# Mutations in a minibinder against ribosomal silencing factor RsfS

The target is ribosomal silencing factor RsfS.

Target sequence: MQLEPQIKTQLQAIVEAARERRAEDVVALDLTEVSSSLEYFVICTASAGLQLNAVQENIREKAQEAGLPRPSIEGPSERWLLLAFGGSIVVHIMTKDAREYYDLEGLWSDAKVLDL

Starting binder sequence: SRVKELNKDFDELEKELKELKKVAKKDPELVRRTAEKIIKIIKRIRKKAKEPSKLLEKFLSIAKLVRDDTFDAYILADNLLDIIGNLRERIINQ

The two are predicted to dock like this:
């Protein structure tokens, strides 16, 4: 299954922005075949506090440059920050402990992993 | 019928997950009580399932995490709401 060029560019910008701030284990998931309401997830690992904030700030900036709207920031916590870019892309920035504990990747195990 | 009862259970589950988002970060007691309702509904769905479902067990596991640690209730409820249609389809079409 092929990505639309604009979505691919936007996902690449987000993934690169996360890596620029040294987020670990950055994963992009294509949910379009397993969810009627969500299209794409990006999940990455950062430490709480300064790094998590630096990751989210860079993602917001680079996503805007790639044509995405201003994200909503939902349910912020020390261990887990969610950035929702309209109805298309949701970014989960999690500490390693939270990522393992909640295991969203297990919840969405039928989603296609994107190579970005 | 099994399908009609399951659809009613999933409608209730969706309603309680929306309530969980609403009360998240407002009242830990309400979050805990809502999570307990969600656990009961998931167990009713499990009893009506023809075969085991890994996704349903994941729903149950997350609901228990929310009950025991109300901290991330909003984000967890939001994720469950986003995949609940997939779960409903899988369970009903067994």
């Amino acid at each position: 299954m092929q990505l639309e060029p604009q979505i691919k560019t936007q996902l690449q910008a987000i993934v690169e922005a996360a890596r620029e701030r040294r987020a670990e284990d950055v994963v992009a998931l294509d949910l379009t075949e397993v969810s009627s309401s969500l299209e794409y997830f990006v999940i990455c690992t950062a430490s709480a506090g300064l790094q998590l904030n630096a990751v989210q700030e860079n993602i917001r900036e680079k996503a805007q440059e790639a044509g995405l709207p201003r994200p909503s920031i939902e349910g912020p916590s020390e261990r887990w920050l969610l950035l929702a870019f309209g109805g298309s892309i949701v970014v989960h920035i999690m500490t390693k402990d939270a990522r393992e504990y909640y295991d969203l990747e297990g919840l969405w195990s039928d989603a296609k992993v994107l190579d970005l | 019928s099994r399908v009609k009862e399951l659809n009613k259970d999933f409608d209730e589950l969706e309603k309680e997950l929306k309530e969980l988002k609403k009360v998240a970060k407002k009242d830990p007691e309400l979050v805990r009580r809502t999570a307990e309702k969600i656990i009961k509904i998931i167990k009713r769905i499990r009893k009506k399932a023809k075969e085991p479902s890994k996704l349903l067990e994941k729903f149950l596991s997350i609901a228990k995490l929310v009950r025991d640690d109300t901290f991330d209730a909003y984000i967890l409820a939001d994720n469950l709401l986003d995949i609940i249609g997939n779960l409903r389809e899988r369970i009903i079409n067994q």

All structures and binding outcomes described here are computed rather than measured.

1. The D78F mutation probably leaves the binder holding the target far more tightly than the starting design does. Asp78, in the binder's fourth helix, has no stable partner, whereas Phe78 rests against the target's Leu38, Leu82 and Val90. The likely benefit comes from covering this hydrophobic patch with an aromatic ring, in place of a carboxylate that prefers water. This candidate becomes the template, the best design so far, on which later mutations are made.

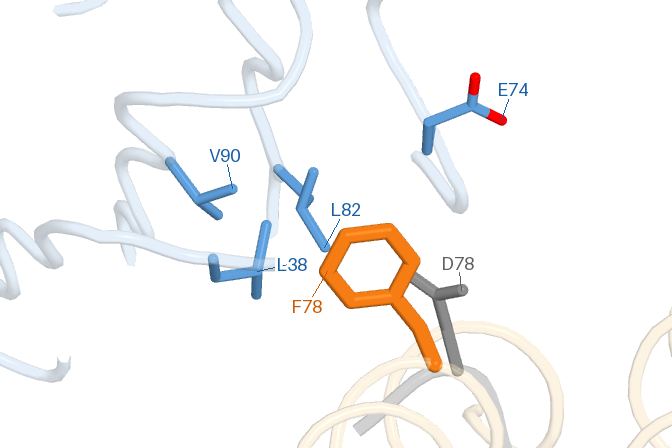
D78F with the target's Leu38, Glu74, Leu82 and Val90, showing the old side chain in gray, the new one in orange and target residues in blue. Throughout, dashed lines are the polar contacts of just the one model drawn; the description keeps to bonds found in a majority of the models.

2. The binder is modified through L76F, and its predicted affinity falls sharply. In the template, Leu76 of helix 4 sits against the target's Trp80 and Tyr102. With phenylalanine there, the binder cannot be placed reliably on the target, so there are no new contacts to read. A larger, rigid ring may simply not fit beside those aromatic side chains. Leu76 stays.

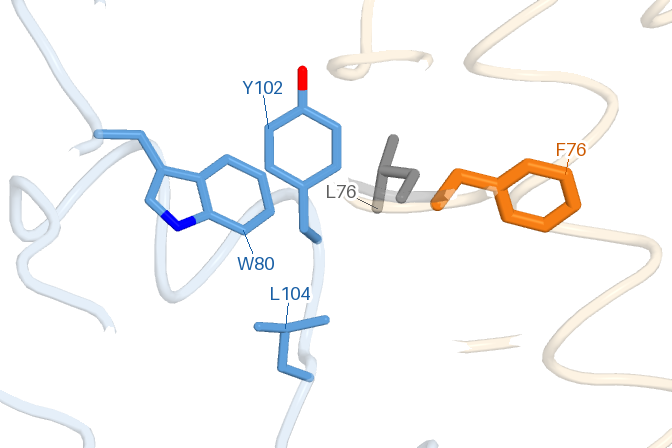
L76F laid onto the template's pose, with the target's Trp80, Tyr102 and Leu104.

3. The K25W candidate looks, in the predictions, like neither a better nor a worse binder than the template. Lys25, in the binder's first helix, only grazes the target's Gly75 and Pro76. Tryptophan settles against that proline, while small contacts come and go elsewhere. Added bulk at this apparently peripheral spot seems to earn little, and the mutation is not kept.

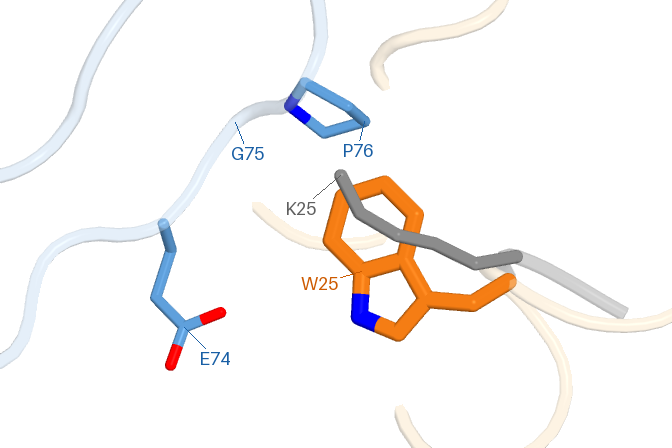
K25W beside the target's Glu74, Gly75 and Pro76.

4. The D82P change seems to hurt predicted binding badly. Asp82, in binder helix 4, hydrogen-bonds to the target's Ser37 and lies against its Leu38 and Trp108; proline retains only the Leu38 contact. Distant contacts shift too, and the salt bridge from the binder's Asp69 to the target's Arg79 disappears. Proline lacks the backbone NH that a helix relies on, so distortion of helix 4 is a plausible cause. The template is unchanged.

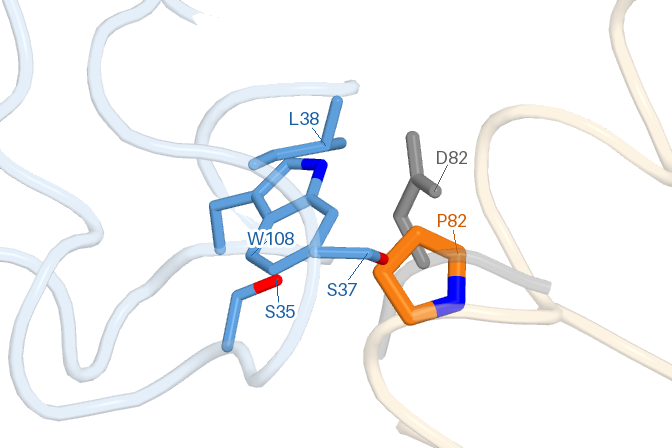
D82P with the target's Ser35, Ser37, Leu38 and Trp108.

5. R90E is expected to leave the binder gripping the target far less tightly. Arg90, near the end of binder helix 4, forms a salt bridge with the target's Asp110, and the glutamate candidate yields no dependable model of the complex. Reversing the charge presumably turns an attraction into a repulsion between carboxylates. Arg90 is retained.

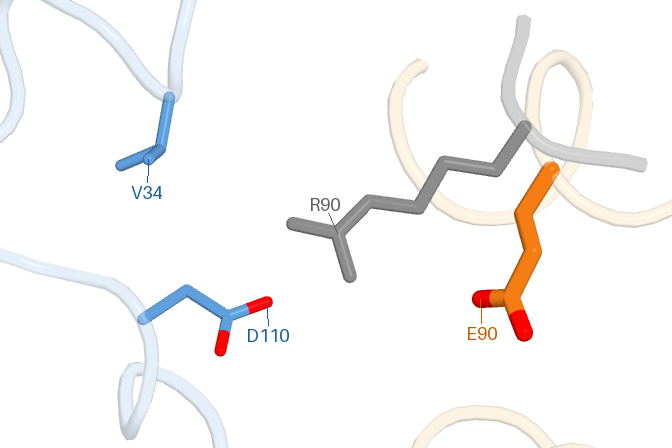
R90E with the target's Val34 and Asp110.

6. With the I83K mutation, the binder's computed affinity holds about steady. Ile83 of helix 4 touches the target's Trp108. Lysine keeps that contact, reaches the target's Leu107 and pairs with its Asp110, illustrating how a long carbon chain can pack while its tip carries a charge. Meanwhile the binder's Asn86 loses its hold on the target's Val34, so gains and losses may cancel. The template keeps Ile83.

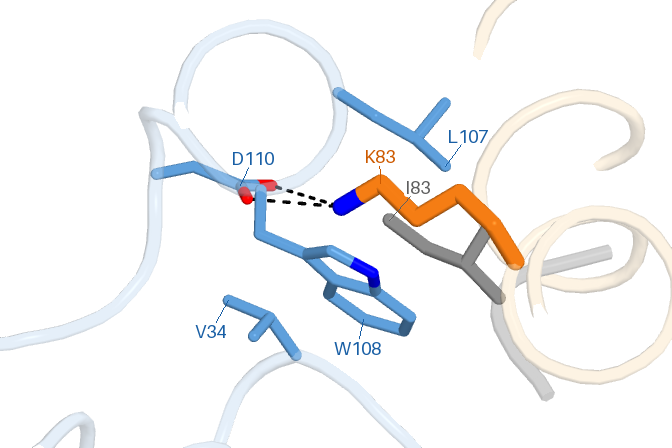
I83K among the target's Val34, Leu107, Trp108 and Asp110.

7. As modelled, the D72P candidate looks like a much worse binder than the template. Asp72, in the binder loop before helix 4, forms a salt bridge with the target's Arg79, hydrogen-bonds to its Tyr102, and lies against that tyrosine and Trp80. No trustworthy bound arrangement emerges with proline, which cannot supply those polar interactions and may also force the loop out of shape. The mutation is dropped.

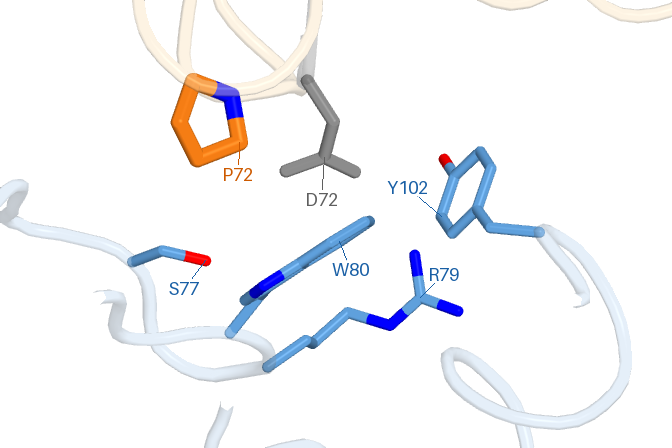
D72P with the target's Ser77, Arg79, Trp80 and Tyr102.

8. The K25M change seems to do essentially nothing to predicted binding. Where the binder's Lys25 brushes the target's Gly75 and Pro76, methionine makes no lasting contact. Taken with the tryptophan candidate, this suggests that the helix 1 position neither depends on its charge nor profits from a hydrophobic side chain. Lys25 stays.

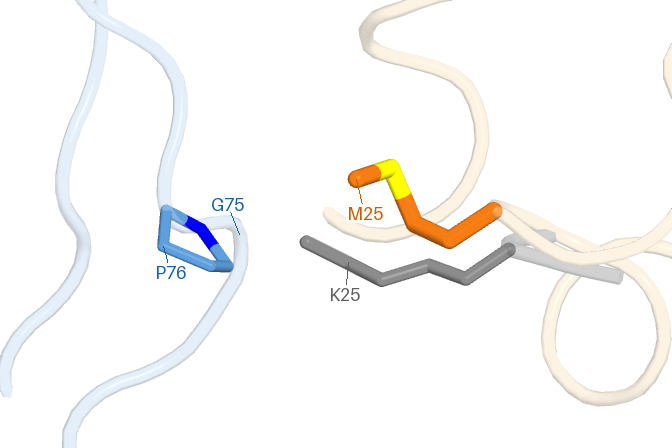
K25M near the target's Gly75 and Pro76.

9. L65K probably leaves the binder attached more tightly, according to the predictions. Leu65, in binder helix 3, leans on the target's Tyr101 and Tyr102. Lysine preserves this packing and adds a hydrogen bond to the backbone of Tyr101, which may account for the gain. Elsewhere, the binder's Ile83 picks up the target's Leu107, and the binder's Asn86 lets go of the target's Val34. L65K joins D78F in the template.

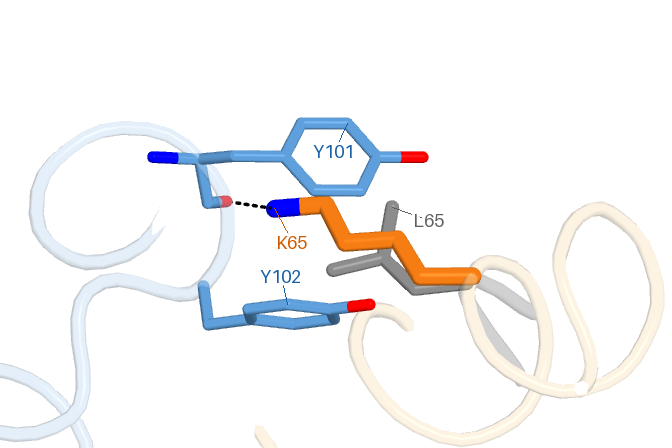
L65K against the target's Tyr101 and Tyr102.

10. The binder is altered through K58Q, and its predicted affinity falls. Lys58 of helix 3 forms a salt bridge with the target's Asp103, hydrogen-bonds to the target backbone at Tyr102 and Asp103, and lies along its Asp103, Gly106 and Leu107. Glutamine manages only the Leu107 contact and a hydrogen bond to the Gly106 backbone. Losing positive charge beside an acidic residue is a likely cost, and Lys58 remains.

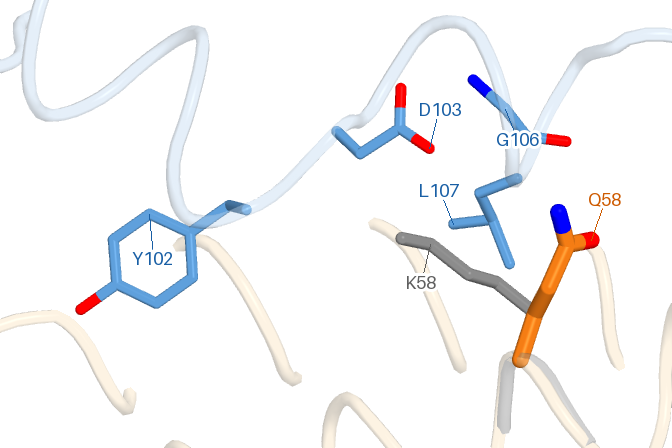
K58Q with the target's Tyr102, Asp103, Gly106 and Leu107.

11. The F71E candidate is predicted to be a better binder than the template. Both side chains at this binder loop position touch the target's Ser77, so the direct contact does not explain the result. The benefit may be indirect: the binder's Asp72 gains a hydrogen bond to that serine, and its Lys25 now meets the target's Gly75 and bonds to the Pro76 backbone. F71E is carried forward.

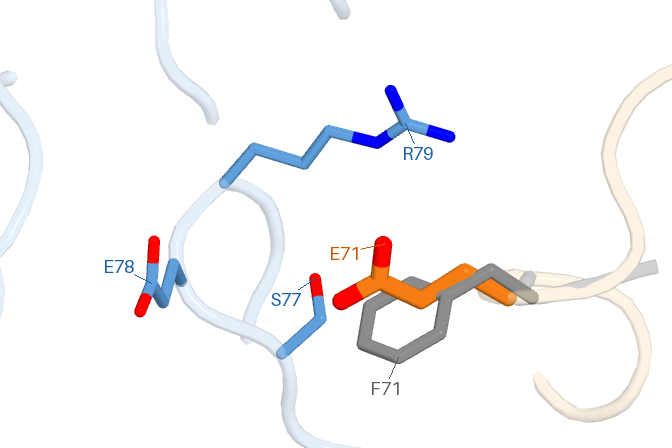
F71E beside the target's Ser77, Glu78 and Arg79.

12. The D72I change seems to hurt modelled binding. Isoleucine in the binder loop still contacts the target's Arg79, Trp80 and Tyr102, but it gives up aspartate's salt bridge to Arg79 and hydrogen bonds to the target's Ser77 and Tyr102. A new bond from the binder's Asp69 to that tyrosine apparently fails to compensate. As with proline, the result points to a need for the carboxylate, and Asp72 stays.

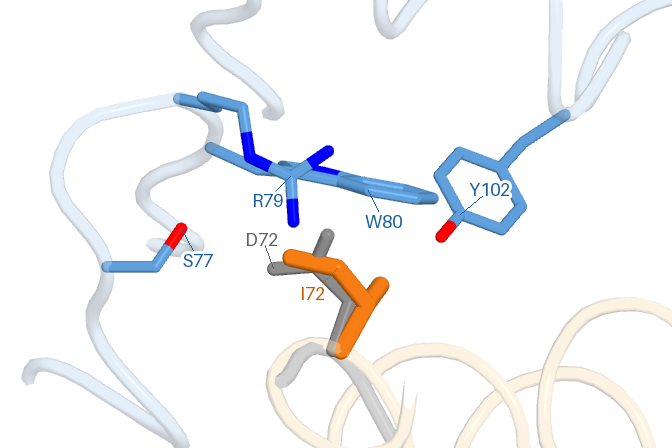
D72I with the target's Ser77, Arg79, Trp80 and Tyr102.

13. D69S is predicted to leave the binder holding the target far more loosely. Asp69, in the same binder loop, pairs with the target's Arg79, which serine scarcely reaches. The binder's Glu71 takes up a salt bridge with that arginine, but the contacts that arrived with F71E are lost. It seems that the placement of the negative charge matters, and a neighbor cannot stand in. Asp69 is kept.

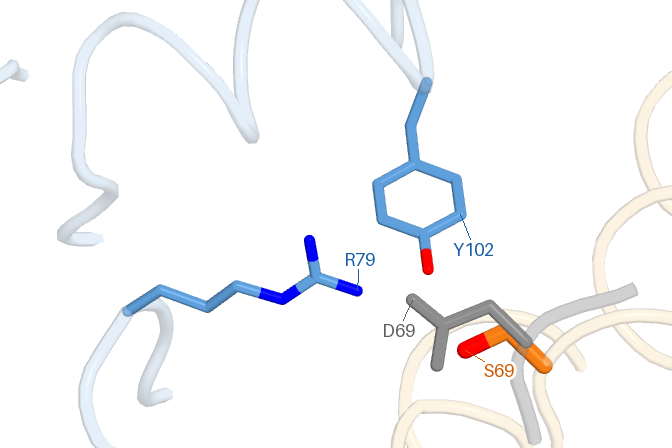
D69S with the target's Arg79 and Tyr102.

14. When the binder is modified through D82L, its computed affinity drops steeply. In the current template, Asp82 hydrogen-bonds to the target's Ser35 and Ser37 and touches its Leu38 and Trp108. Leucine keeps the packing, adds the target's Phe41 and bonds to Ser35 through its backbone. However, the binder's Lys25 and Tyr74 lose contact with the target's Gly75, suggesting that extra bulk here shifts the binder. The template stands.

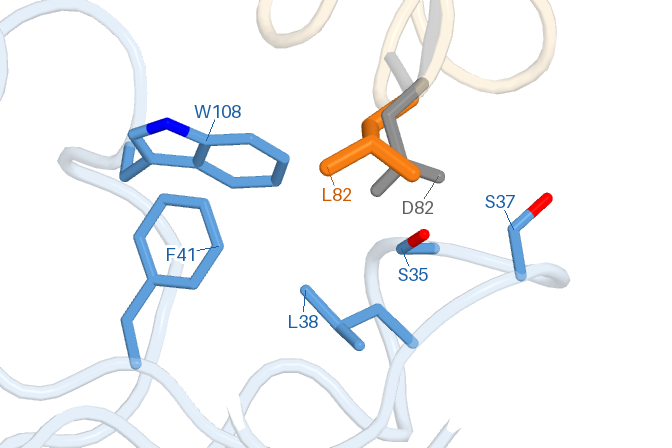
D82L among the target's Ser35, Ser37, Leu38, Phe41 and Trp108.

15. In the predictions, the L76M candidate looks like a far worse binder than the template. Methionine meets the target's Trp80 and Tyr102 just as leucine does, and the only loss is packing between the binder's Lys65 and that tyrosine. The contacts do not explain so large a drop. Since phenylalanine also fares poorly, this helix 4 site may require leucine's compact, branched shape. Leu76 remains.

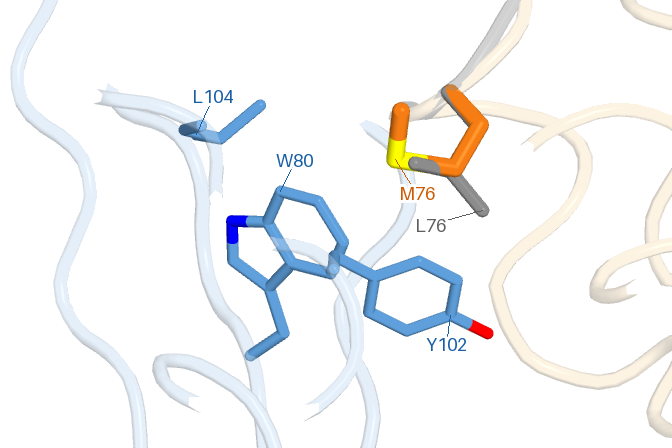
L76M with the target's Trp80, Tyr102 and Leu104.

16. The D82W change seems to do great harm to predicted binding. Tryptophan gives up aspartate's bond to the target's Ser37 and spreads beyond the target's Leu38 and Trp108 onto its Phe41, Leu82 and Val90. At the same time, the binder's Phe78 loses the target's Leu38 and Leu82. The two binder rings, a helical turn apart, probably compete for one patch. The mutation is set aside.

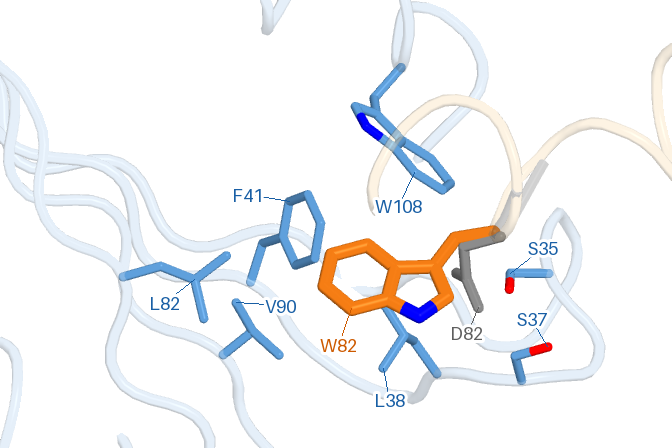
D82W with the target's Ser35, Ser37, Leu38, Phe41, Leu82, Val90 and Trp108.

17. D82G probably leaves the binder bound more tightly, as modelled. Glycine sheds all of aspartate's side-chain contacts and makes only a backbone hydrogen bond to the target's Ser35, while the binder's Phe78 now also reaches the target's Phe41. Although glycine usually destabilizes a helix, here it may let helix 4 sit closer. That reading also fits the poor results with leucine and tryptophan. D82G enters the template.

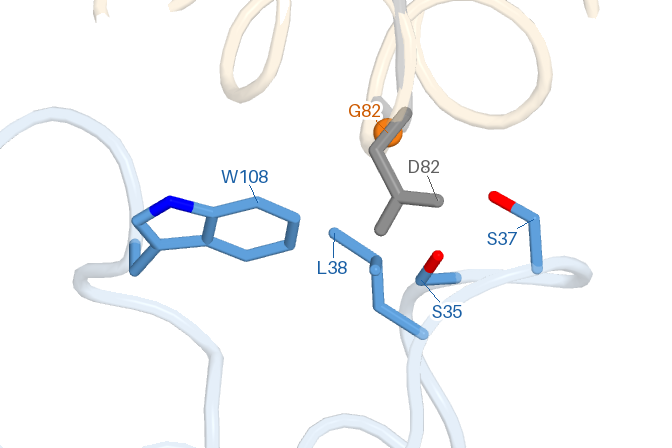
D82G with the target's Ser35, Ser37, Leu38 and Trp108.

18. The binder is changed through K58Y, and its expected affinity falls. In this template, Lys58 touches the target's Asp103 and Leu107 and forms a salt bridge with the former. Tyrosine keeps the packing, adds the target's Gly106 and offers Asp103 a hydrogen bond. As with glutamine, a neutral side chain seems unable to replace the positive charge, so the mutation is not adopted.

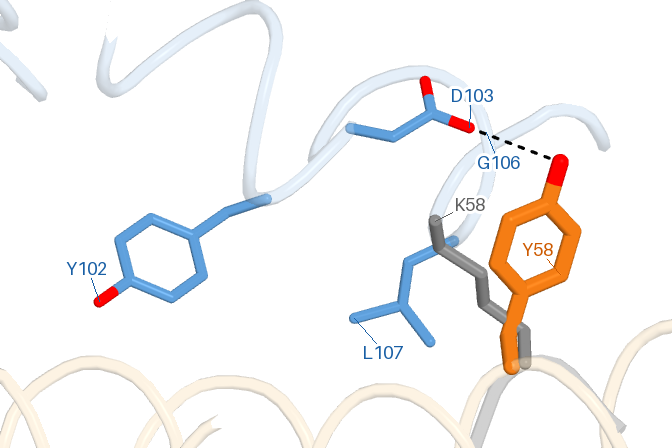
K58Y beside the target's Tyr102, Asp103, Gly106 and Leu107.

19. The K58R candidate looks, by prediction, about as good a binder as the template. Arginine lies against the target's Gly106 and Leu107 but lacks lysine's salt bridge to the target's Asp103. Given that both neutral replacements do worse, positive charge in this neighborhood may matter more than that particular bridge. The template keeps Lys58.

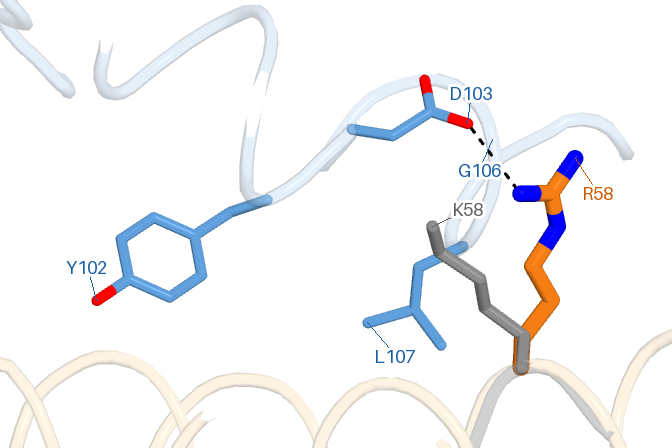
K58R with the target's Tyr102, Asp103, Gly106 and Leu107.

The best design overall is candidate 17, which carries L65K, F71E, D78F and D82G. It is predicted to bind far better than the starting design, and its interface is modelled with confidence.

Final binder sequence: SRVKELNKDFDELEKELKELKKVAKKDPELVRRTAEKIIKIIKRIRKKAKEPSKLLEKFLSIAKKVRDDTEDAYILAFNLLGIIGNLRERIINQ

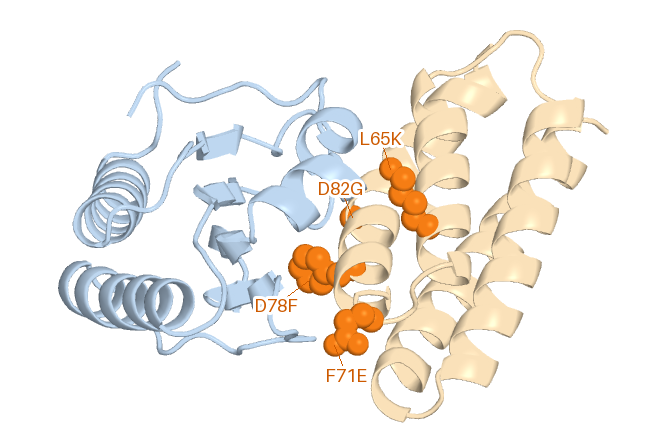
The whole final complex, with the target in pale blue, the binder in pale orange and side chains that differ from the start as orange spheres.

Against RsfS, the predictions favor a closely fitted hydrophobic face on binder helix 4. Position 78 benefits from an aromatic ring over the target's Leu38, Phe41, Leu82 and Val90. Binder position 76 does best with leucine against the target's Trp80 and Tyr102, and binder position 82 with glycine, which appears to leave room for a close approach.

Around that core, they favor complementary charges and hydrogen bonds. The binder loop does best when acidic, with Asp69 and Asp72 facing the target's Arg79 and Glu71 beside the target's Ser77. Binder position 58 calls for lysine or arginine near the target's Asp103, position 90 for arginine opposite the target's Asp110, and position 65 for lysine, which both packs against and bonds to the target's Tyr101.

The binder changes they disfavor are proline at 72 or 82, bulk at 82, phenylalanine or methionine at 76, loss of charge at 58, 69 or 72, and charge reversal at 90. The substitutions tried at 25 and 83 make little difference. Extra contacts from one side chain are no guarantee of better predicted binding, so judge each mutation by what happens across the whole interface.